# Reshaping a minibinder's interface with a BrnT family toxin

The target is a BrnT family toxin from Pseudomonadota.

Target sequence: MQIEHDETKRLKTLQERGLDFARAGEIFDGTEWTWPDDRQDYDEPRFITFGFLDARLVALVWTERNGKCRIISMRKANDREQASYKRAMD

Starting binder sequence: MSRHEELFEEAVRVARERAGDSELVRRFLELLEEHYEKGNVSPSFLGALIWNVDHKGDIERFLRRIVEMRENKPNRNRKFYEALKELLESQ

Backbone model:
Amino acid sequence: MQIEHDETKRLKTLQERGLDFARAGEIFDGTEWTWPDDRQDYDEPRFITFGFLDARLVALVWTERNGKCRIISMRKANDREQASYKRAMD
Amino acid sequence: MSRHEELFEEAVRVARERAGDSELVRRFLELLEEHYEKGNVSPSFLGALIWNVDHKGDIERFLRRIVEMRENKPNRNRKFYEALKELLESQ
């Protein structure tokens, strides 16, 4: 899977959260769980994927552009999301 | 053909070919078509459905989890998720 991202956002997220967009591909290892990001009515598909980066469950927001995974944001999953992830893996 | 229509057609194709020929899949597809025509099915749902069927192959688990995660939340898919929840509870 090819990853693309805004470099300024990558550096900011890395500095502020310790999470690097460039490593997003590691999340897609078969243990990830992907569902629609329908928090707003987007005209194009947007996704939230939960998966692990360095044993830390993260939420990755992304879309598909030109056959690539364009990273919009990455953050640590909150407690509710961690519980929901564990239930999805049952 | 719009991107939304392309996603809908791909979602139907993938579900039929890869998610099996179960009663659940058949009834889900009928419900999906009905709600897509009503504007109750977002491109994000269709894309996520395709992704999960292609990569996990367990459509029932995906459907049960998304209905649960979206319970009592406002969203474009609300009417579709409510109907889907009823379908899943009848199984």

All structures and binding outcomes here are computed predictions, and none has been tested by experiment.

## Helix 3 and the binder's loops

The first swap in the binder is Pro43Trp, and the predicted outcome for binding is a decline. Position 43 begins helix 3, where a compact, rigid proline gives way to a bulky aromatic ring. Neither the starting binder nor this variant can be placed reliably on the target, so contacts cannot explain the difference. The starting design remains the template, meaning the best design so far, from which the next variant is made and against which it is judged.

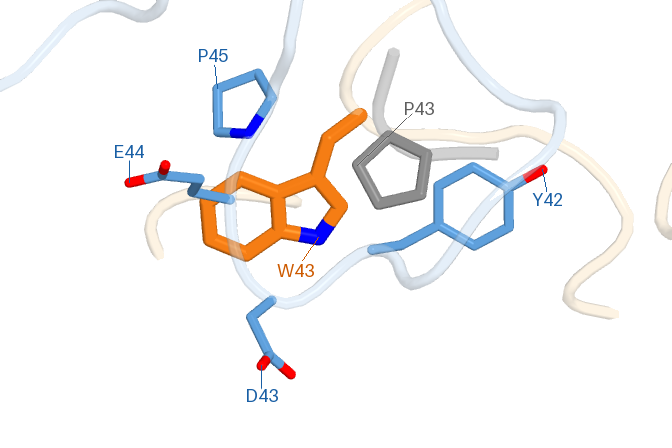
Pro43Trp near target Tyr42, Asp43, Glu44 and Pro45, with the old side chain in gray, the new one in orange and target residues in blue. Only one of the repeated predictions is pictured each time, with dashes for its possible hydrogen bonds; only those that persist from model to model count as bonds in the text.

Carrying Gly47Ile, the binder is expected to attach less firmly than the template. This swap puts a branched hydrophobic group one turn farther along helix 3, where there was no side chain. Glycine can allow a close approach that larger residues prevent, but with the binding arrangement still uncertain, crowding is only a guess. Gly47 stays.

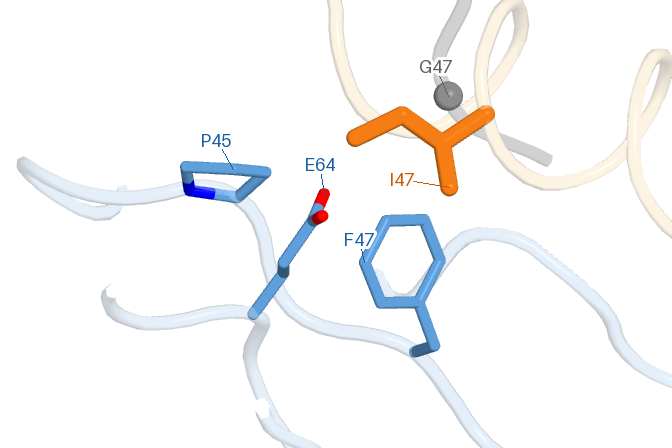
Gly47Ile, shown with target Pro45, Phe47 and Glu64.

The Arg76Gly variant's predicted affinity sinks below the template's. A binder loop loses a long, positively charged side chain and gains backbone freedom. Either change could matter, and there is no dependable model of the complex to tell them apart. The template keeps Arg76.

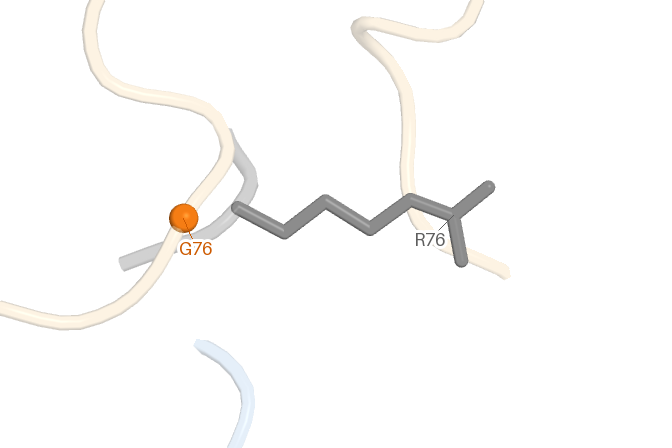
Arg76Gly, with the old binder laid onto the new pose and no target residue close enough to draw.

According to the prediction, the Lys56Gly variant binds worse than the template. Glycine removes a positive charge from helix 3 and generally supports a helix less well than lysine does. Again the binder finds no clear position on the target, so the cause stays open, and the swap is dropped.

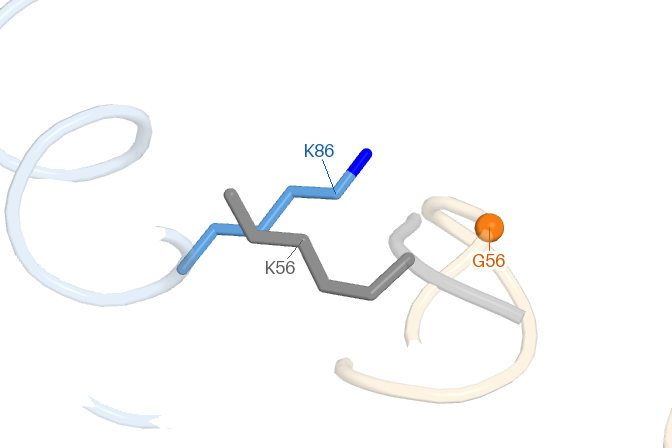
Lys56Gly and target Lys86, with the old binder laid onto the new pose.

In the Pro43Lys variant, modelled recognition of the target is far better. The binder now takes up a well-defined position, with Lys43 donating a hydrogen bond to the backbone of target Tyr42 and resting against target Asp43 and Pro45.

This target loop is acidic, carrying Asp41, Asp43 and Glu44. A flexible, positively charged side chain plausibly suits it better than proline, which cannot donate a hydrogen bond. Tryptophan's result at the same position suggests that added size alone is not enough. The Pro43Lys variant becomes the template.

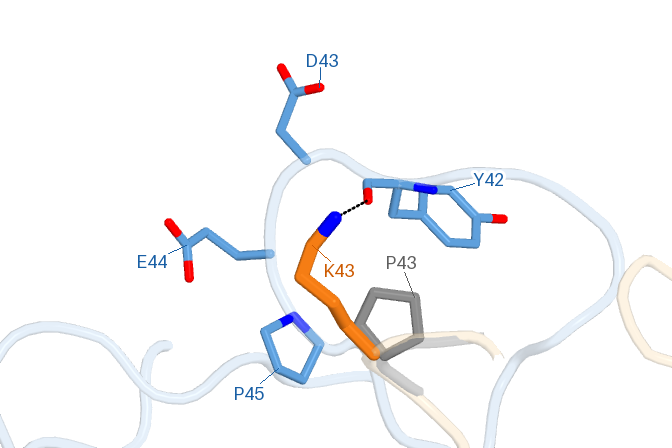
Pro43Lys beside target Tyr42, Asp43, Glu44 and Pro45.

Set against this template, Ser42Met comes out about equivalent in predicted binding. Binder Ser42, in the loop just before helix 3, only grazes target Asp38, and methionine finds no lasting partner.

Other contacts shift. Binder Asn40 gains hydrogen bonds to the backbone of target Tyr42 and Asp43 and leans on target Glu44. Meanwhile, binder Arg3 loses its salt bridge to target Glu44, binder Leu7 leaves target Pro45, and binder Lys43 loses its bond to target Tyr42. These gains and losses may roughly cancel. The template keeps serine.

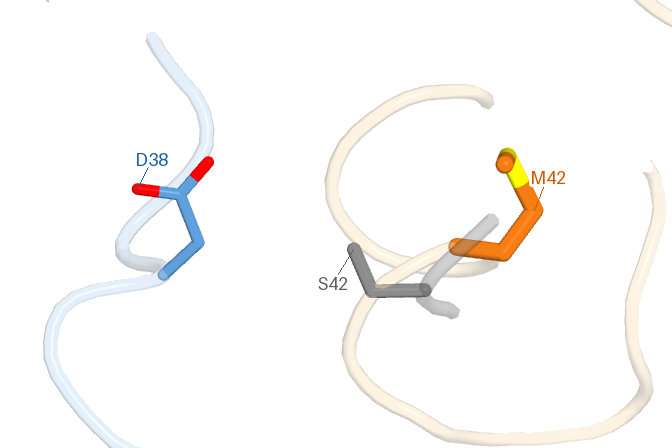
Ser42Met, shown with target Asp38.

## Helix 4 and the loop that follows it

With Phe62Val, the predicted outcome for binding is a decline. Phe62, in the binder's helix 4, lies against target Trp35 and Pro36, whereas the smaller valine touches target Trp33. A broad aromatic ring probably covers the tryptophan and proline surface better than valine can.

The effects spread further: binder Trp51 loses a hydrogen bond to target Thr34, although binder Asn52 gains contact with that residue and binder Ser42 gains a hydrogen bond to target Asp38. The gains apparently do not compensate, and Phe62 stays.

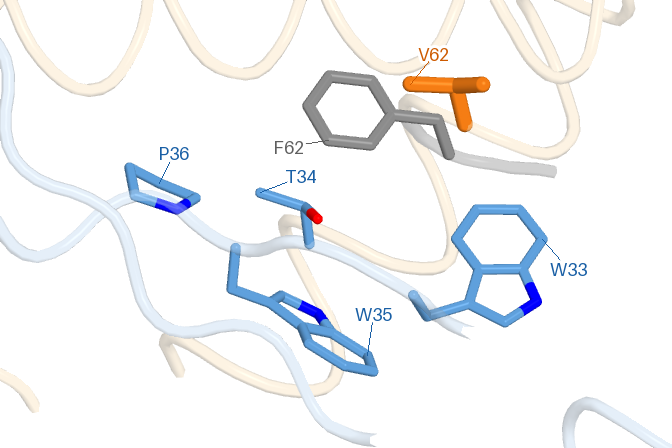
Phe62Val alongside target Trp33, Thr34, Trp35 and Pro36.

Carrying Glu71Pro, the binder is predicted to attach more firmly. Neither residue at this loop position makes sustained contact with the target, so the effect is probably indirect. Proline may restrict the loop to a useful shape, and removing a negative charge may help near an acidic target surface.

Elsewhere, binder Ser42 gains a hydrogen bond to target Asp38, binder Ser44 gains one to the backbone of target Asp37, and binder Arg3 settles against target Glu44. Binder Trp51 loses its hydrogen bond to target Thr34, while binder Lys56 and Phe62 part from target Trp33 and Pro36, respectively. The Ser42 and Trp51 changes also occur with Phe62Val, so they cannot alone explain the outcome. The template is now Pro43Lys/Glu71Pro.

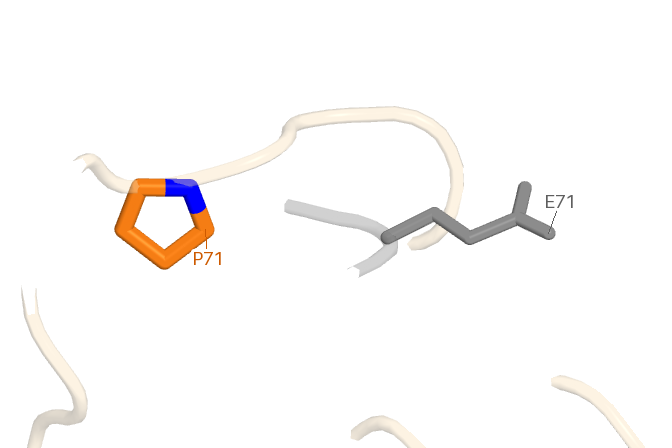
Glu71Pro, with the old binder laid onto the new pose and no target residue near enough to show.

## Around target Asp38 and Asp41

The Arg76Trp variant's computed affinity falls far below the template's. In the template, binder Arg76 forms a salt bridge with target Asp41. Tryptophan still touches that aspartate but cannot pair with its charge. Binder Asn75 also loses contact with target Asp38, and binder Lys56 no longer nestles against target Glu32.

Binder Lys43 picks up a salt bridge and a backbone hydrogen bond to target Asp41, and binder Tyr81 bonds to target Asp38, without rescuing the variant. Since both glycine and tryptophan do worse here, arginine's charge and reach are the likely assets. Arg76 is retained.

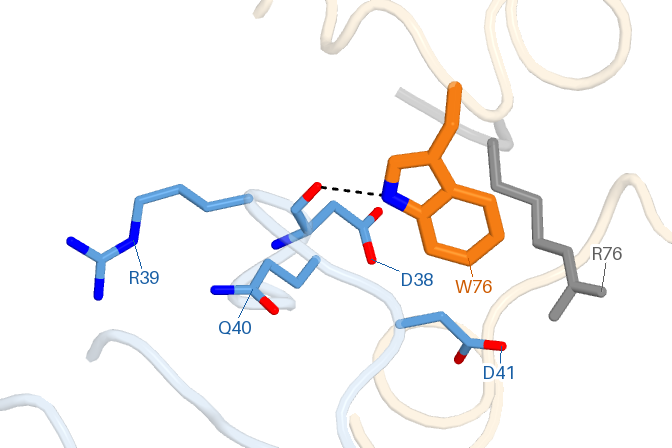
Arg76Trp beside target Asp38, Arg39, Gln40 and Asp41.

In the Ser42Ala variant, predicted recognition of the target is far poorer. Alanine removes the hydroxyl through which binder Ser42 hydrogen-bonds to target Asp38, and the complex can no longer be modelled with confidence.

Methionine also lacks that hydroxyl, yet it is tolerated in the earlier template, where serine only brushes the aspartate. The serine may have become important once its bond formed, though the different replacements prevent a clean comparison. Tolerance in one template need not carry over to another. Ser42 stays.

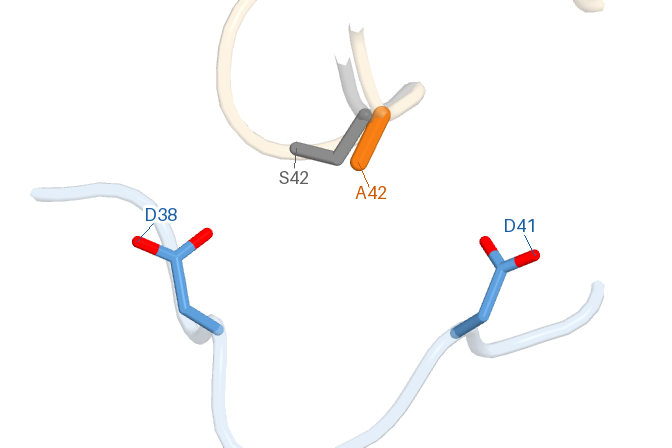
Ser42Ala, shown with target Asp38 and Asp41.

## The target's C-terminal helix and the strand at Thr34

Compared with the template, Glu68Val comes out better in predicted binding. Glu68, in binder helix 4, makes only glancing contact with target Arg87, with no salt bridge despite their opposite charges. Valine instead fits against target Ala88, and binder Arg65 gains contact with target Met89. Binder Lys56 loses some close contact with target Glu32.

A compact nonpolar side chain is a natural partner for alanine's methyl group, and it is probably easier to shield from water than glutamate. The swap is carried forward, making the template Pro43Lys/Glu68Val/Glu71Pro.

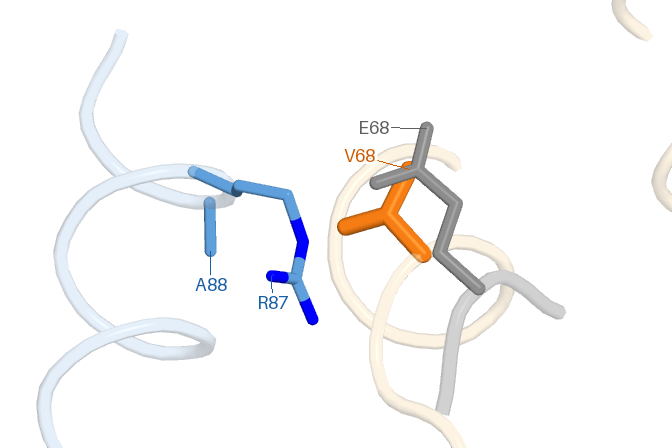
Glu68Val next to target Arg87 and Ala88.

The next swap is Asn52Leu, and the expected outcome for binding is a steep decline. From helix 3, binder Asn52 hydrogen-bonds to the backbone of target Thr34. Leucine is similar in size but has no polar group, and it keeps no regular contact with the target. Binder Trp51 also loses contact with target Thr34, and the salt bridge from binder Lys56 to target Glu32 disappears.

An exposed strand backbone favors a polar partner, and the asparagine's bond may help hold its neighbors in place. The template keeps Asn52.

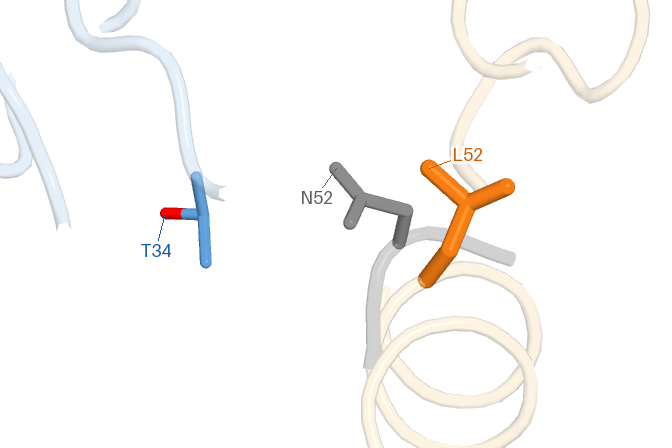
Asn52Leu, shown with target Thr34.

Carrying Asn72Tyr, the binder is predicted to attach with about equal firmness. Asn72, in the loop after helix 4, lies against target Arg80 and hydrogen-bonds to it. Tyrosine touches both target Arg80 and Glu81 and directs its hydrogen bond to the glutamate. One polar interaction seems to substitute for another, with no clear benefit from the larger ring. The template is unchanged.

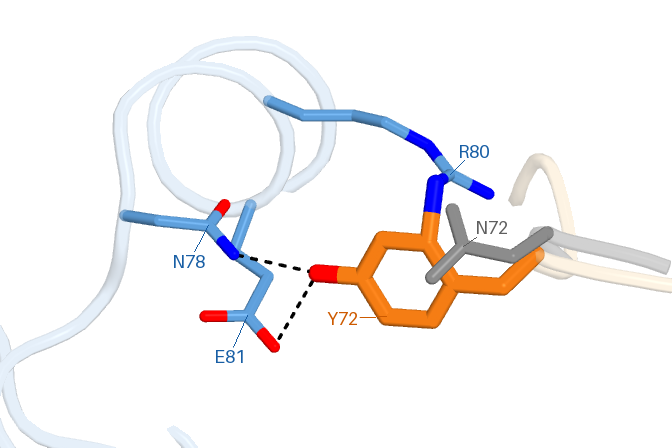
Asn72Tyr near target Asn78, Arg80 and Glu81.

## The contact face of helix 3

The Ala48Phe variant's predicted affinity drops far below the template's. The methyl group of binder Ala48 tucks against target Pro36 and Phe47, and with phenylalanine there the binder loses its well-defined placement. Although those partners are hydrophobic, the space between them and the helix is probably too shallow for a ring. Matching the chemistry helps only if the side chain also fits. Ala48 stays.

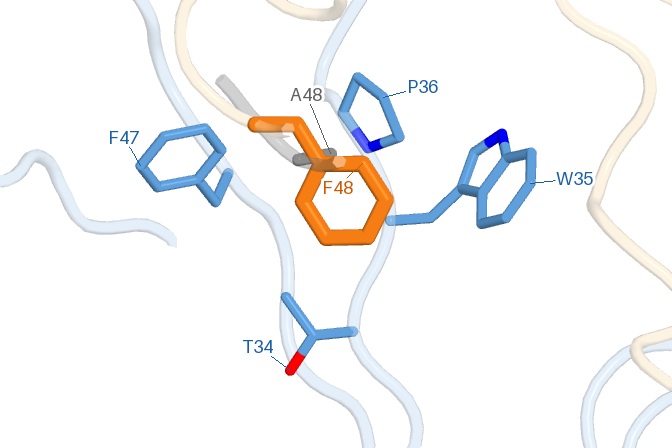
Ala48Phe among target Thr34, Trp35, Pro36 and Phe47.

According to the prediction, Lys43Pro, which restores the starting residue, binds worse than the template. Binder Lys43 by now forms a salt bridge with target Asp41, hydrogen-bonds to the backbone of target Tyr42 and touches target Asp43. Proline keeps only the last of these contacts.

This supports the inference that lysine's charged tip suits the acidic loop. Unlike the starting design, this proline-bearing variant has a defined position on the target, perhaps helped by binder Val68 and Pro71. Lys43 is kept.

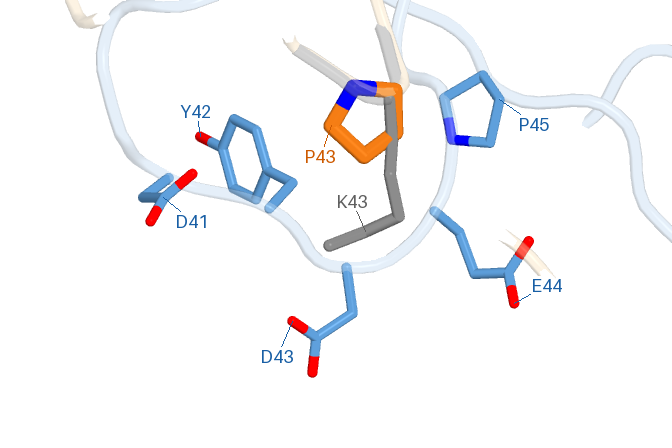
Lys43Pro beside target Asp41, Tyr42, Asp43, Glu44 and Pro45.

## The loop after helix 4, and helix 1

In the Met69Gly variant, modelled recognition of the target is poorer. Binder Met69 rests on target Trp35, whereas glycine only skims target Trp35, Ser84 and Arg87. Farther along the loop, binder Asn72 loses its hydrogen bond to target Arg80, and binder Asn75 separates from target Asp38. Methionine probably both covers the tryptophan ring and steadies the loop, so it is a costly side chain to remove. It stays in the template.

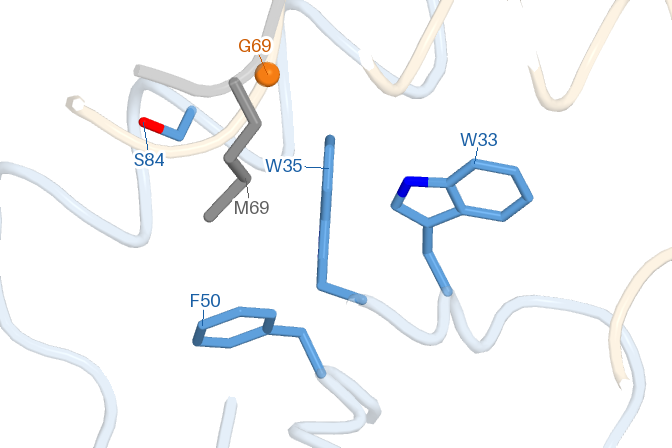
Met69Gly, shown with target Trp33, Trp35, Phe50 and Ser84.

Set against the template, Val14Leu is roughly equivalent in predicted binding. Neither side chain at this position in helix 1 consistently reaches the target, and the other contacts show no change. A conservative hydrophobic swap outside the interface appears to matter little, and it is not adopted.

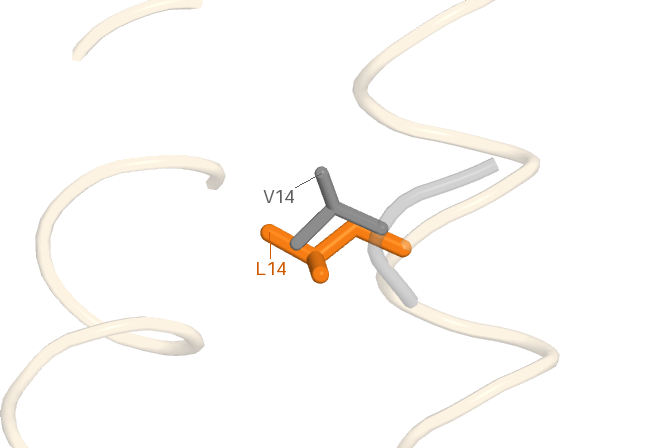
Val14Leu, with no target residue close enough to draw.

With Arg70Gln, the predicted outcome for binding is essentially no change. Binder Arg70 hydrogen-bonds to target Arg80 through its own backbone, while glutamine makes only light contact there. That bond may contribute little, or its loss may be offset by removing a positive charge near the target's arginine. The contacts do not settle which, and Arg70 remains.

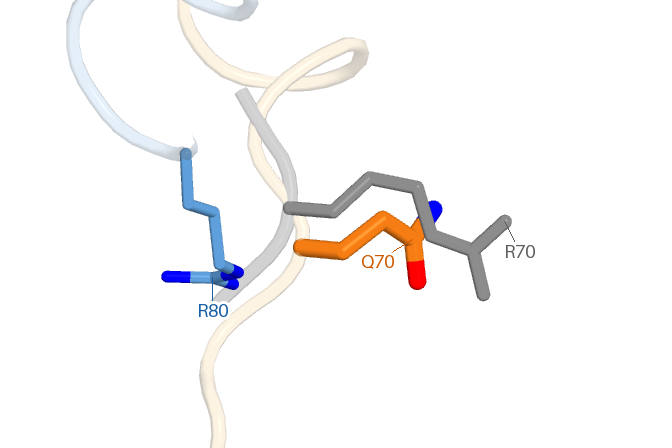
Arg70Gln beside target Arg80.

## The whole interface

The best design in the series is Pro43Lys/Glu68Val/Glu71Pro. It has a confidently modelled interface and is predicted to bind far better than the starting design.

Final binder sequence: MSRHEELFEEAVRVARERAGDSELVRRFLELLEEHYEKGNVSKSFLGALIWNVDHKGDIERFLRRIVVMRPNKPNRNRKFYEALKELLESQ

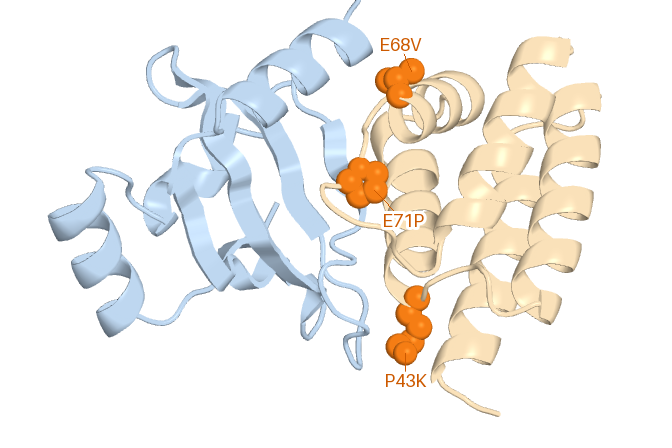
The whole final complex, with the target in pale blue, the binder in pale orange and the side chains changed by Pro43Lys/Glu68Val/Glu71Pro as orange spheres.

Along the target's acidic loop, from Asp37 to Glu44, the predictions favor positive charges and hydrogen-bond donors. Binder Lys43 and Arg76 pair with target Asp41, and binder Ser42 offers its hydroxyl to target Asp38. Binder Arg3, Ser44 and Asn77 add polar contacts in the model, though no swap tests them.

Along the target strand from Trp33 to Pro36, they favor a small side chain at binder position 48, a polar amide at 52 to meet the backbone, and substantial hydrophobic residues at 62 and 69, although Phe62 is not a steady contact in the final model. Binder Trp51, also untested, lies against target Met1, Phe28, Thr34 and Trp62, while binder Lys56 supplies a positive partner for target Glu32. Toward the target's C-terminal helix, the favored binder residues are a compact nonpolar valine at 68 and a proline at 71 that probably acts indirectly.

The predictions argue against bulk at binder position 48 and possibly 47, against nonpolar replacements for Asn52 or a hydrogen-bonded Ser42, against removing the charge at 43, 56 or 76, and against shrinking Phe62 or Met69. Binder positions 14, 70 and 72 tolerate the swaps tried but show no predicted gain from them.